User: The target is an iron-sulfur cluster biosynthesis protein from Actinospicaceae, or possibly one domain of it.
Target sequence: MLALTDTAVGVIHDLTTQPGLPDGTGLRIAPQAGDNGVGPAFALSLSQAPQAADEVIETADTRVYLEPGVAQQLDDKVLDAHIDEQGEIAFLISQQQPPHTPWQGE
Starting antibody Fv: VH: QVQLVQSGAEVKKPGASVKVSCKASGYISTNYIIHWVRQAPGQGLEWVGWINPYNGKTFYAQKFRGRVTMTRDTSISTAYMELSRLRSDDTAVYYCARMQKSKNVKLNFLNPWGRGTLVTVSS VL: QAVLTQPPSVSGAPGQRVTISCTGSSSNIGAGNSVHWYQQLPGTAPKLLIYENNGRASGVPDRFSGSKSGTSASLAITGLQAEDEADYYCQSWDDSLNRAVFGGGTQLTVL

Predicted starting complex, target first:
Amino acid sequence: MLALTDTAVGVIHDLTTQPGLPDGTGLRIAPQAGDNGVGPAFALSLSQAPQAADEVIETADTRVYLEPGVAQQLDDKVLDAHIDEQGEIAFLISQQQPPHTPWQGE
Amino acid sequence: QVQLVQSGAEVKKPGASVKVSCKASGYISTNYIIHWVRQAPGQGLEWVGWINPYNGKTFYAQKFRGRVTMTRDTSISTAYMELSRLRSDDTAVYYCARMQKSKNVKLNFLNPWGRGTLVTVSS
Amino acid sequence: QAVLTQPPSVSGAPGQRVTISCTGSSSNIGAGNSVHWYQQLPGTAPKLLIYENNGRASGVPDRFSGSKSGTSASLAITGLQAEDEADYYCQSWDDSLNRAVFGGGTQLTVL
């Protein structure tokens, strides 16, 4: 299952709970058309509800909707977000780390 | 909920300047752009420019360059638009509106809008 | 001159279907940029109606729908009601101009 960082949860919450958006609004991740031979590209958009067969991730009033093929591709991934020096959101998809605590108990 | 609260109506003479304010209240984040859009009586919407309140960067419609200045005060979550050398065809309602910015989620819609500030330029 | 083209007016009787077109170019709608729609009731600010081509804002009935194809977009209103009488604006982003671009607005009259 796709994991979300705390930063990604907060940013998605901000985007999807704007005044005037329907209560079911979430971030939808779907295939992006057109790229060959380089790993899958993904399109991120707002969606007011999941489409049929979408996998739904819900945490802290934050919703992510995954197209079924995308859900499989992202099963071992992390969705993260970064707010850059210009104040713009950039979403990143990376590999989950193995189940191991990388820092020493300090 | 986020609201954009604008300053009150202004009456100005030709050649004067006007400064309109737009205060964000409610939940506030730094990842948005404030757009200024005006509407002359009986006319459509005309884009004036935008300001990024996070870094103060601005971009103006060419028609207004040299006459418009957009600023902000982050301590009070307020954006400003100042228009100088006013003329009668600057008479309009001036709206501020918010646009969330993201590099890889296209969110180029304007929500919410302020109620507008009527600026009347008359001799 | 508005960058996006809308008809200046459309009309329909209660219960009918109307459409409002929004035509852009390769630098805006045709670049893959989304189209948004605003309803403006007399004497009020514009209010978000449709976002991201086809998403309805909160409280907007499902008789309002949006679509996009190529360089154009359309707002459809079915089951037309007197309260729908308003001005409607489409908006997109223009990559060449690096700004929001609007249609000229369409006045909807309910007969």
């Amino acid at each position: 299952m796709l994991a979300l960082t705390d930063t990604a949860v907060g940013v998605i919450h901000d985007l999807t709970t704007q005044p005037g958006l329907p209560d079911g609004t979430g971030l939808r991740i779907a295939p992006q058309a057109g790229d060959n031979g380089v790993g899958p590209a993904f399109a991120l958009s707002l969606s007011q509800a999941p489409q049929a067969a979408d996998e739904v991730i819900e945490t802290a009033d934050t919703r992510v909707y995954l197209e079924p093929g995308v859900a499989q591709q992202l099963d071992d991934k992390v969705l993260d977000a970064h707010i850059d020096e210009q104040g713009e959101i950039a979403f990143l998809i990376s590999q989950q780390q193995p189940p191991h605590t990388p820092w020493q108990g300090e | 909920q986020v609201q954009l609260v604008q300053s009150g109506a202004e009456v100005k003479k030709p050649g004067a300047s006007v400064k309109v304010s737009c205060k964000a209240s409610g939940y506030i984040s730094t990842n948005y752009i404030i757009h200024w859009v005006r509407q002359a009586p009986g006319q459509g919407l005309e884009w004036v420019g935008w300001i990024n309140p996070y870094n103060g960067k601005t971009f103006y419609a060419q028609k207004f360059r040299g006459r418009v200045t957009m600023t902000r005060d982050t301590s009070i979550s307020t954006a400003y638009m100042e228009l100088s050398r006013l003329r009668s065809d600057d008479t309009a309602v001036y709206y501020c509106a918010r646009m969330q910015k993201s590099k890889n989620v296209k969110l180029n819609f304007l929500n919410p809008w302020g109620r507008g500030t009527l600026v009347t330029v008359s001799s | 001159q508005a960058v996006l083209t809308q008809p200046p007016s459309v009309s329909g009787a209660p219960g009918q279907r109307v459409t409002i077109s929004c035509t852009g170019s390769s630098s805006n709608i045709g670049a893959g940029n989304s189209v948004h729609w605003y309803q403006q009731l007399p004497g009020t600010a514009p209010k978000l109606l449709i976002y991201e081509n086809n998403g309805r804002a909160s409280g907007v009935p499902d008789r309002f729908s949006g679509s996009k194809s190529g360089t154009s977009a359309s707002l459809a209103i079915t089951g037309l009601q007197a309260e729908d009488e308003a001005d409607y604006y489409c908006q997109s982003w223009d990559d060449s101009l690096n700004r929001a671009v609007f249609g000229g607005g369409t006045q909807l009259t309910v007969l």
Where does the antibody sit?

Advisor: It covers the target's helix around Asp14 and Leu15, the following loop, and strands carrying Leu44, Leu46, Ile89 and Phe91, a hydrophobic patch with acidic neighbours. All structures and binding changes here are computed, and none is confirmed by measurement. Numbering is sequential along each chain, and each step is compared with the template, the best design so far.

User: Would heavy-chain Y27W+K103H strengthen the grip on the target?

Advisor: No, the predicted grip weakens. In the template, Tyr27 hydrogen-bonds to target Asp14, while Lys103 forms a salt bridge with target Asp84 and a backbone hydrogen bond with Ile89. Neither replacement can be placed reliably. Histidine, being mostly neutral, would probably forfeit the salt bridge, but either substitution could be responsible.

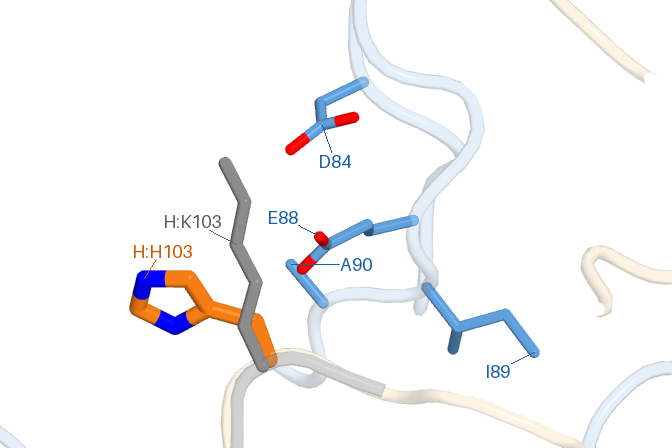
Heavy-chain K103H is shown with the old side chain gray, the new one orange, and target Asp84, Glu88 and Ile89 blue. Throughout, dashed lines are the polar contacts of just the one model drawn; the discussion ignores those that don't recur across predictions.

User: Would skipping heavy-chain N104D mean missing a better binder?

Advisor: No, it is predicted to bind about the same. Both residues rest against target Phe91 and hydrogen-bond to its backbone, so the added charge seems tolerated.

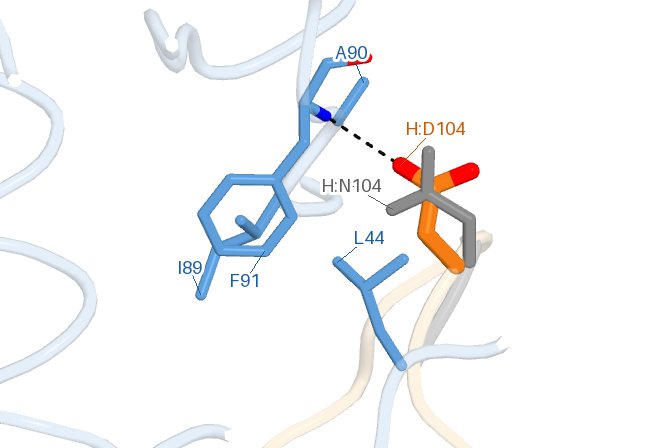
Heavy-chain N104D appears beside target Ala90 and Phe91.

User: Does heavy-chain K106Q+F109Q reduce binding?

Advisor: No, predicted binding holds. Lys106 has no lasting contact, and its replacement only grazes target Leu44. Gln109 gives up most of phenylalanine's packing against target Gln18 and Leu46, though a new hydrogen bond from heavy-chain Gln100 to that Gln18 may compensate.

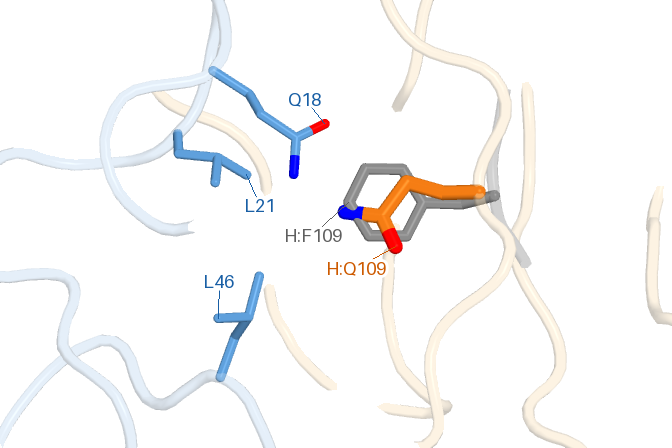
Heavy-chain F109Q is drawn with target Gln18, Leu21 and Leu46.

User: With heavy-chain Q100Y + light-chain A57N, would the complex be more or less stable?

Advisor: About equally stable in the model. Position 100 touches target Leu15 either way. Asn57 reaches further than alanine, meeting target Gly20 and hydrogen-bonding to the Leu21 backbone, while heavy-chain Val2 loses target Pro19.

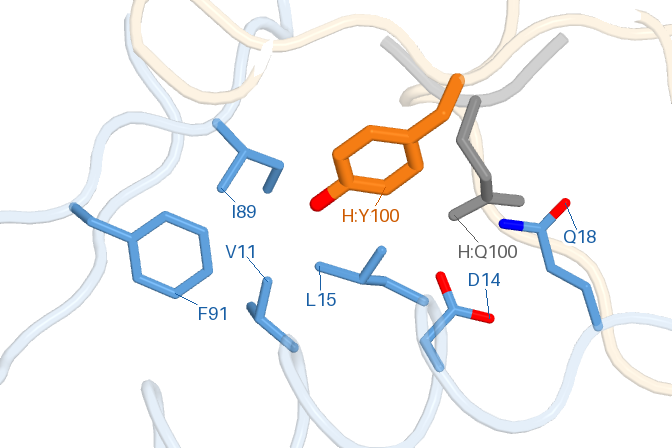
Heavy-chain Q100Y appears with target Asp14, Leu15 and Gln18.

User: Does the light-chain Y51N variant gain or lose affinity?

Advisor: Neither; predicted affinity is conserved. This framework tyrosine lies against target Leu21 and Leu46, whereas asparagine just brushes Leu21. Heavy-chain Phe109 picks up contact with that leucine, perhaps offsetting the loss.

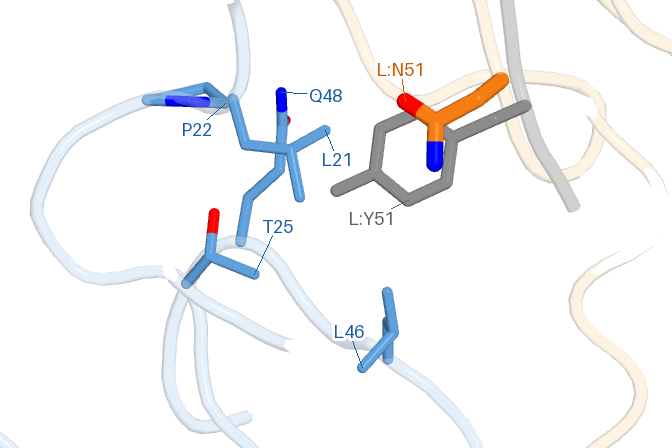
Light-chain Y51N is shown with target Leu21, Pro22 and Leu46.

User: Would heavy-chain S102F+F109L tighten the grip?

Advisor: Yes, predicted binding strengthens greatly, and this becomes the template. Both positions lie in CDR-H3. Ser102 touches target Ile89 and hydrogen-bonds to its backbone; phenylalanine trades that bond for packing across target Val11, Leu15, Ile89 and Phe91. Leu109 leaves target Leu46 and scarcely reaches Gln18, while heavy-chain Ile28 gains contacts along the target helix. Burying hydrophobic surface is a plausible explanation, but this step cannot apportion the credit.

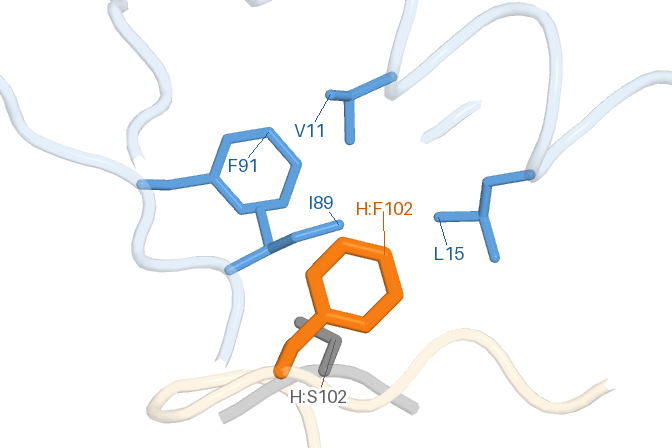
Heavy-chain S102F appears among target Val11, Leu15, Ile89 and Phe91.

User: Would skipping heavy-chain Q100Y + light-chain G55L mean missing a better binder?

Advisor: Yes, it is predicted to bind better, so both join the template. Gln100 at this point hydrogen-bonds to the backbone of target Val11 and Leu15; tyrosine loses those bonds but spreads over target Asp14, Leu15, Gln18 and Ile89. In CDR-L2, Leu55 settles against target Gln48, which glycine hardly reaches. Broader packing may explain the gain, although the earlier pair containing Q100Y is neutral and neither substitution is isolated.

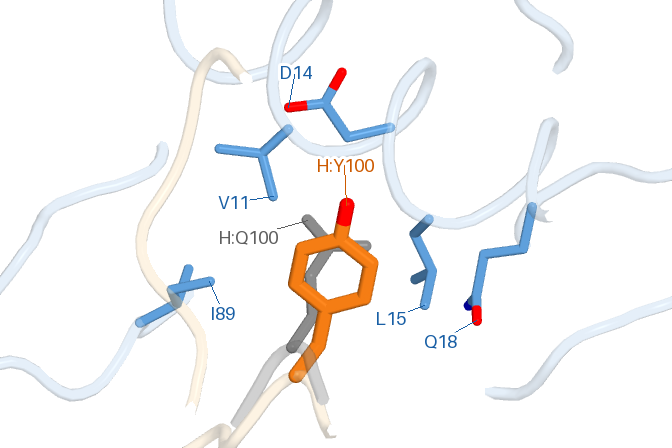
Heavy-chain Q100Y is drawn with target Asp14, Leu15, Gln18 and Ile89.

User: Does heavy-chain K101Y+V105I reduce binding?

Advisor: Yes, predicted binding falls sharply. Tyr101 still touches target Glu88, but lacks lysine's complementary charge and loses the backbone hydrogen bond with target Ile89. Ile105 keeps valine's contacts with target Leu44 and Phe91, while heavy-chain Asn104 stops packing against that phenylalanine. Disturbed pairing with the target strand is a likely cause, though either substitution could contribute.

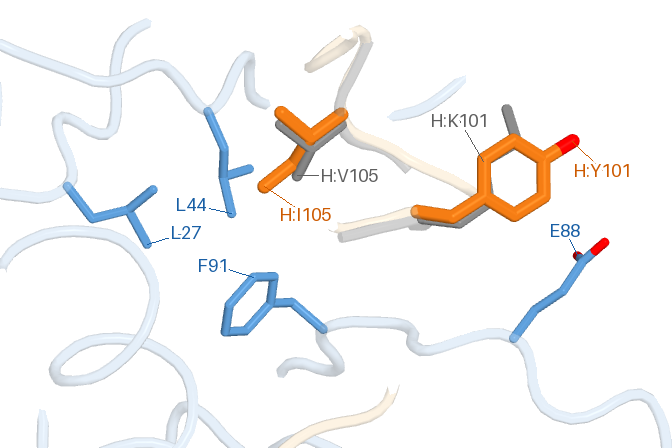
Heavy-chain K101Y+V105I is shown with target Leu44, Glu88 and Phe91.

User: Would heavy-chain S29K make the complex more or less stable?

Advisor: About equally stable, by prediction. In CDR-H1, Ser29 hydrogen-bonds to target Asp14 through both side chain and backbone. Lysine keeps only the backbone bond, suggesting that the hydroxyl is dispensable.

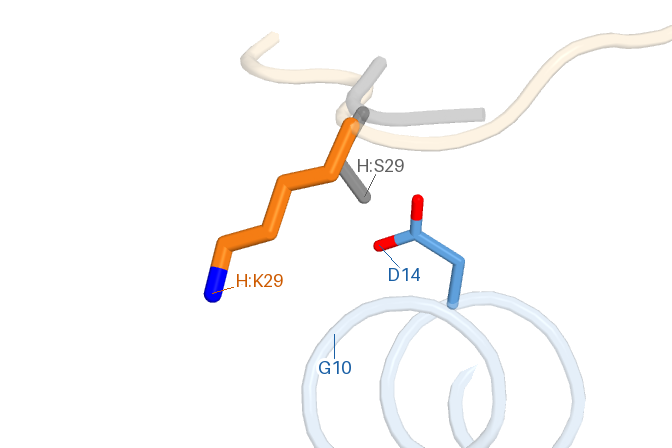
Heavy-chain S29K appears beside target Gly10 and Asp14.

User: Explain whether heavy-chain Y100L gains or loses affinity.

Advisor: Neither; computed affinity is conserved. Leucine retains target Asp14 and Leu15 while giving up Gln18 and Ile89, so the ring's extra reach appears unnecessary. Tyr100 stays in the template.

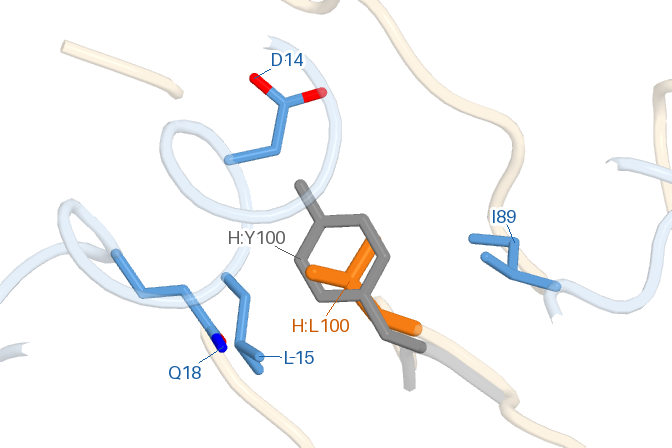
Heavy-chain Y100L is drawn with target Asp14, Leu15, Gln18 and Ile89.

User: Would heavy-chain I28L+L109I strengthen the grip?

Advisor: No, the modelled grip weakens. Position 28 loses a faint touch on target Asp14, and position 109 shifts its glancing contact from target Gln18 to Leu46, which explains little. The cost may be indirect: heavy-chain Asn31 loses a hydrogen bond to the target Gly87 backbone, and heavy-chain Asn104 loses packing against target Phe91.

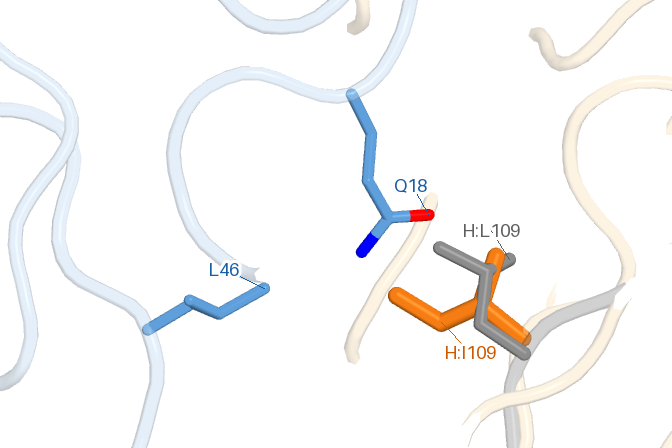
Heavy-chain L109I appears with target Gln18 and Leu46.

User: If I leave out heavy-chain V105M, do I miss a better binder?

Advisor: Yes, predicted binding improves, and Met105 enters the template. Valine contacts target Leu44 and Phe91. The longer, flexible methionine leaves Phe91 but reaches target Leu15, Leu27, Leu44 and Ser45, probably filling the hydrophobic space between helix and strands more fully. Light-chain Glu52 and Leu55 also gain contacts with target Ser45 and Leu46, respectively.

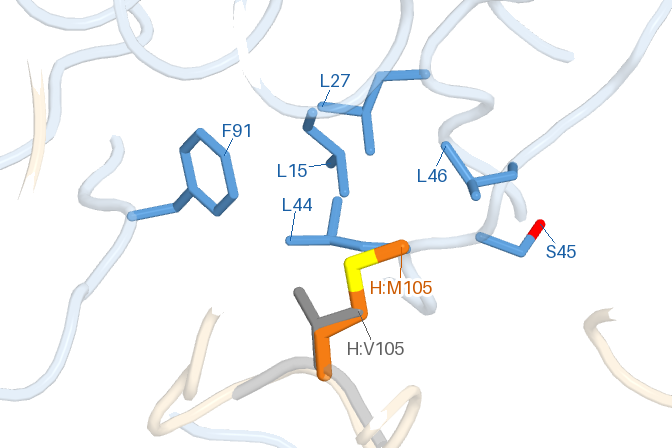
Heavy-chain V105M is shown among target Leu15, Leu27, Leu44 and Phe91.

User: Does heavy-chain F102S reduce binding?

Advisor: No, binding is expected to hold. Serine gives up target Val11, Leu15 and Phe91 but recovers its hydrogen bond to the Ile89 backbone, and heavy-chain Tyr100 regains target Leu15. The earlier large gain therefore cannot simply be assigned to Phe102: F109L may matter, or Tyr100 and Met105 may now cover for the ring. The template keeps Phe102.

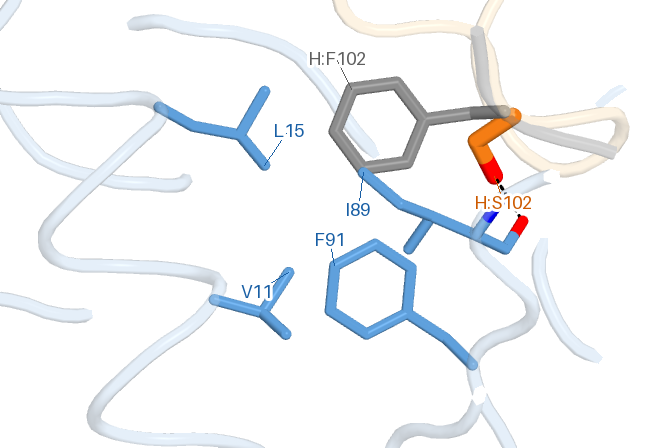
Heavy-chain F102S appears with target Val11, Leu15, Ile89 and Phe91.

User: With heavy-chain Y100L + light-chain S34G, is the complex more or less stable?

Advisor: Its predicted stability is about equal. Leu100 contacts target Asp14 and Leu15, where tyrosine contacts Asp14, Gln18 and Ile89. Light-chain position 34, in CDR-L1, makes no persistent contact with either residue in place.

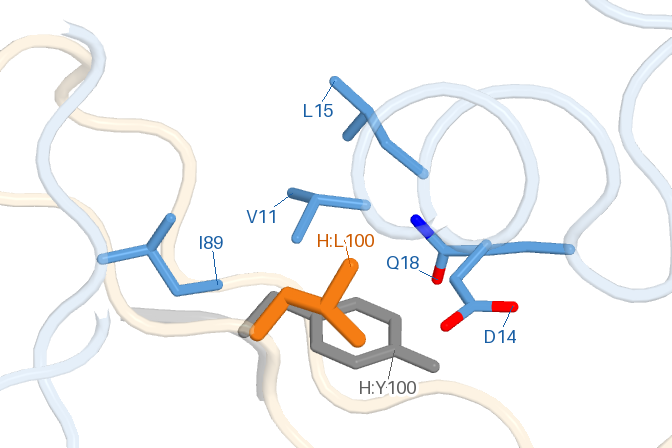
Heavy-chain Y100L is drawn beside target Asp14, Leu15 and Gln18.

User: Does heavy-chain S29G+Y100R gain or lose affinity?

Advisor: It loses predicted affinity. Gly29 drops serine's hydrogen bonds to target Gly10 and Asp14, and neighbouring heavy-chain Thr30 loses target Val11 and Asp14. Arg100 forms a salt bridge with that aspartate but gives up target Gln18 and Ile89. Glycine may loosen CDR-H1, or arginine may suit this partly hydrophobic spot poorly; the new charge pairing does not appear to compensate.

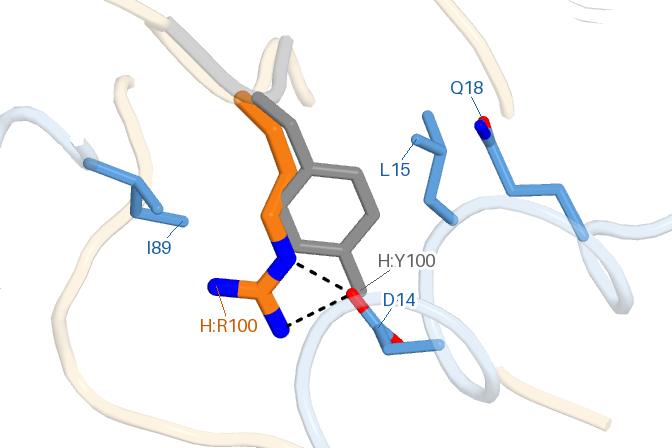
Heavy-chain Y100R appears with target Asp14, Gln18 and Ile89.

User: Would heavy-chain K103R strengthen the grip?

Advisor: No, predicted binding stays roughly where it is. Arginine keeps the backbone hydrogen bond with target Ile89 and the contact with Ala90, but loses lysine's salt bridge to target Asp84 and hydrogen bond to Gln86. That salt bridge thus seems optional here.

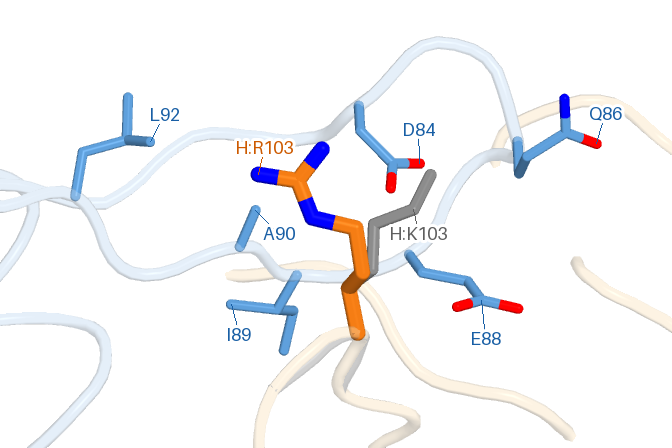
Heavy-chain K103R is shown with target Asp84, Gln86, Ile89 and Ala90.

User: Would skipping heavy-chain M105V + light-chain S58K mean missing a better binder?

Advisor: No, predicted binding declines. Val105 retreats to target Leu44 and Phe91, abandoning Leu15, Leu27 and Ser45. Lys58 preserves serine's contacts with target Gly20 and adds a salt bridge to Asp23. Since V105M alone helps, its reversal is the likelier cause.

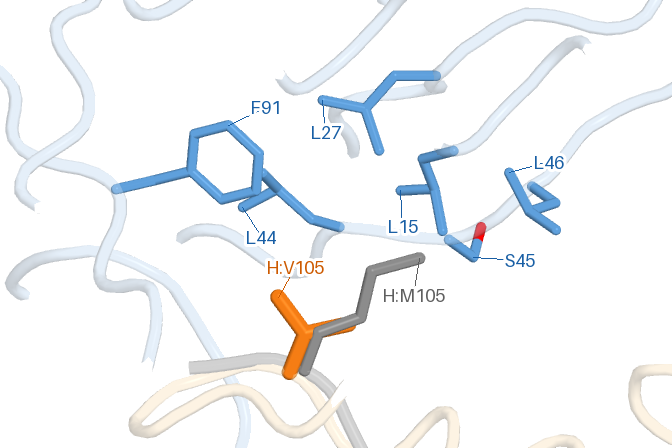
Heavy-chain M105V appears among target Leu15, Leu27, Leu44 and Phe91.

User: Which design comes out best overall?

Advisor: The one carrying heavy-chain Q100Y+S102F+V105M+F109L and light-chain G55L. It is predicted to bind far better than the start, with a confidently modelled interface.
Its sequence: VH: QVQLVQSGAEVKKPGASVKVSCKASGYISTNYIIHWVRQAPGQGLEWVGWINPYNGKTFYAQKFRGRVTMTRDTSISTAYMELSRLRSDDTAVYYCARMYKFKNMKLNLLNPWGRGTLVTVSS VL: QAVLTQPPSVSGAPGQRVTISCTGSSSNIGAGNSVHWYQQLPGTAPKLLIYENNLRASGVPDRFSGSKSGTSASLAITGLQAEDEADYYCQSWDDSLNRAVFGGGTQLTVL

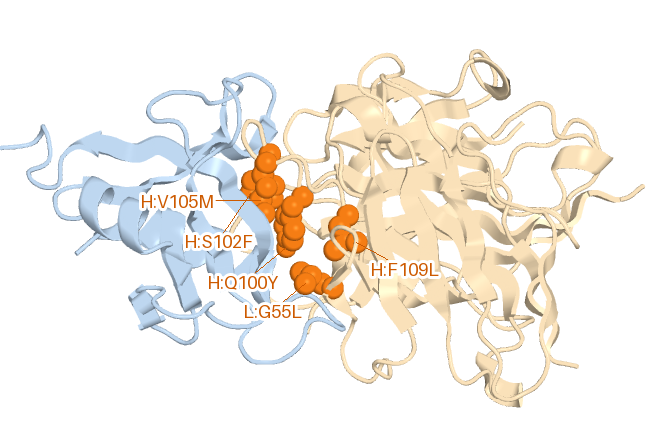
The whole final complex shows the target in pale blue and the binder in pale orange, with side chains that differ from the start as orange spheres.

User: What does this target want from a binder?

Advisor: The predictions favor a CDR-H3 that pairs with the target strand and covers the adjacent hydrophobic patch. Heavy-chain Lys101 and Lys103 make backbone hydrogen bonds with target Ile89, with arginine also tolerated at 103, and asparagine or aspartate at 104 bonds to the target Phe91 backbone. The clearest side-chain preference is a long, flexible hydrophobe, methionine, at heavy-chain 105. Heavy-chain 100 accepts tyrosine or leucine. Heavy-chain Phe102 and Leu109 are favored as a pair, though serine serves at 102 in the final setting.

Around this core, heavy-chain Ser29 and Thr30 hold the target helix at Asp14, and light-chain Leu55 covers target Leu46 and Gln48.

The predictions disfavor heavy-chain K101Y+V105I most, then Y27W+K103H, I28L+L109I and S29G+Y100R, each judged only as a pair. They also argue against shortening Met105 to valine, or trading packing and backbone hydrogen bonds for an extra salt bridge.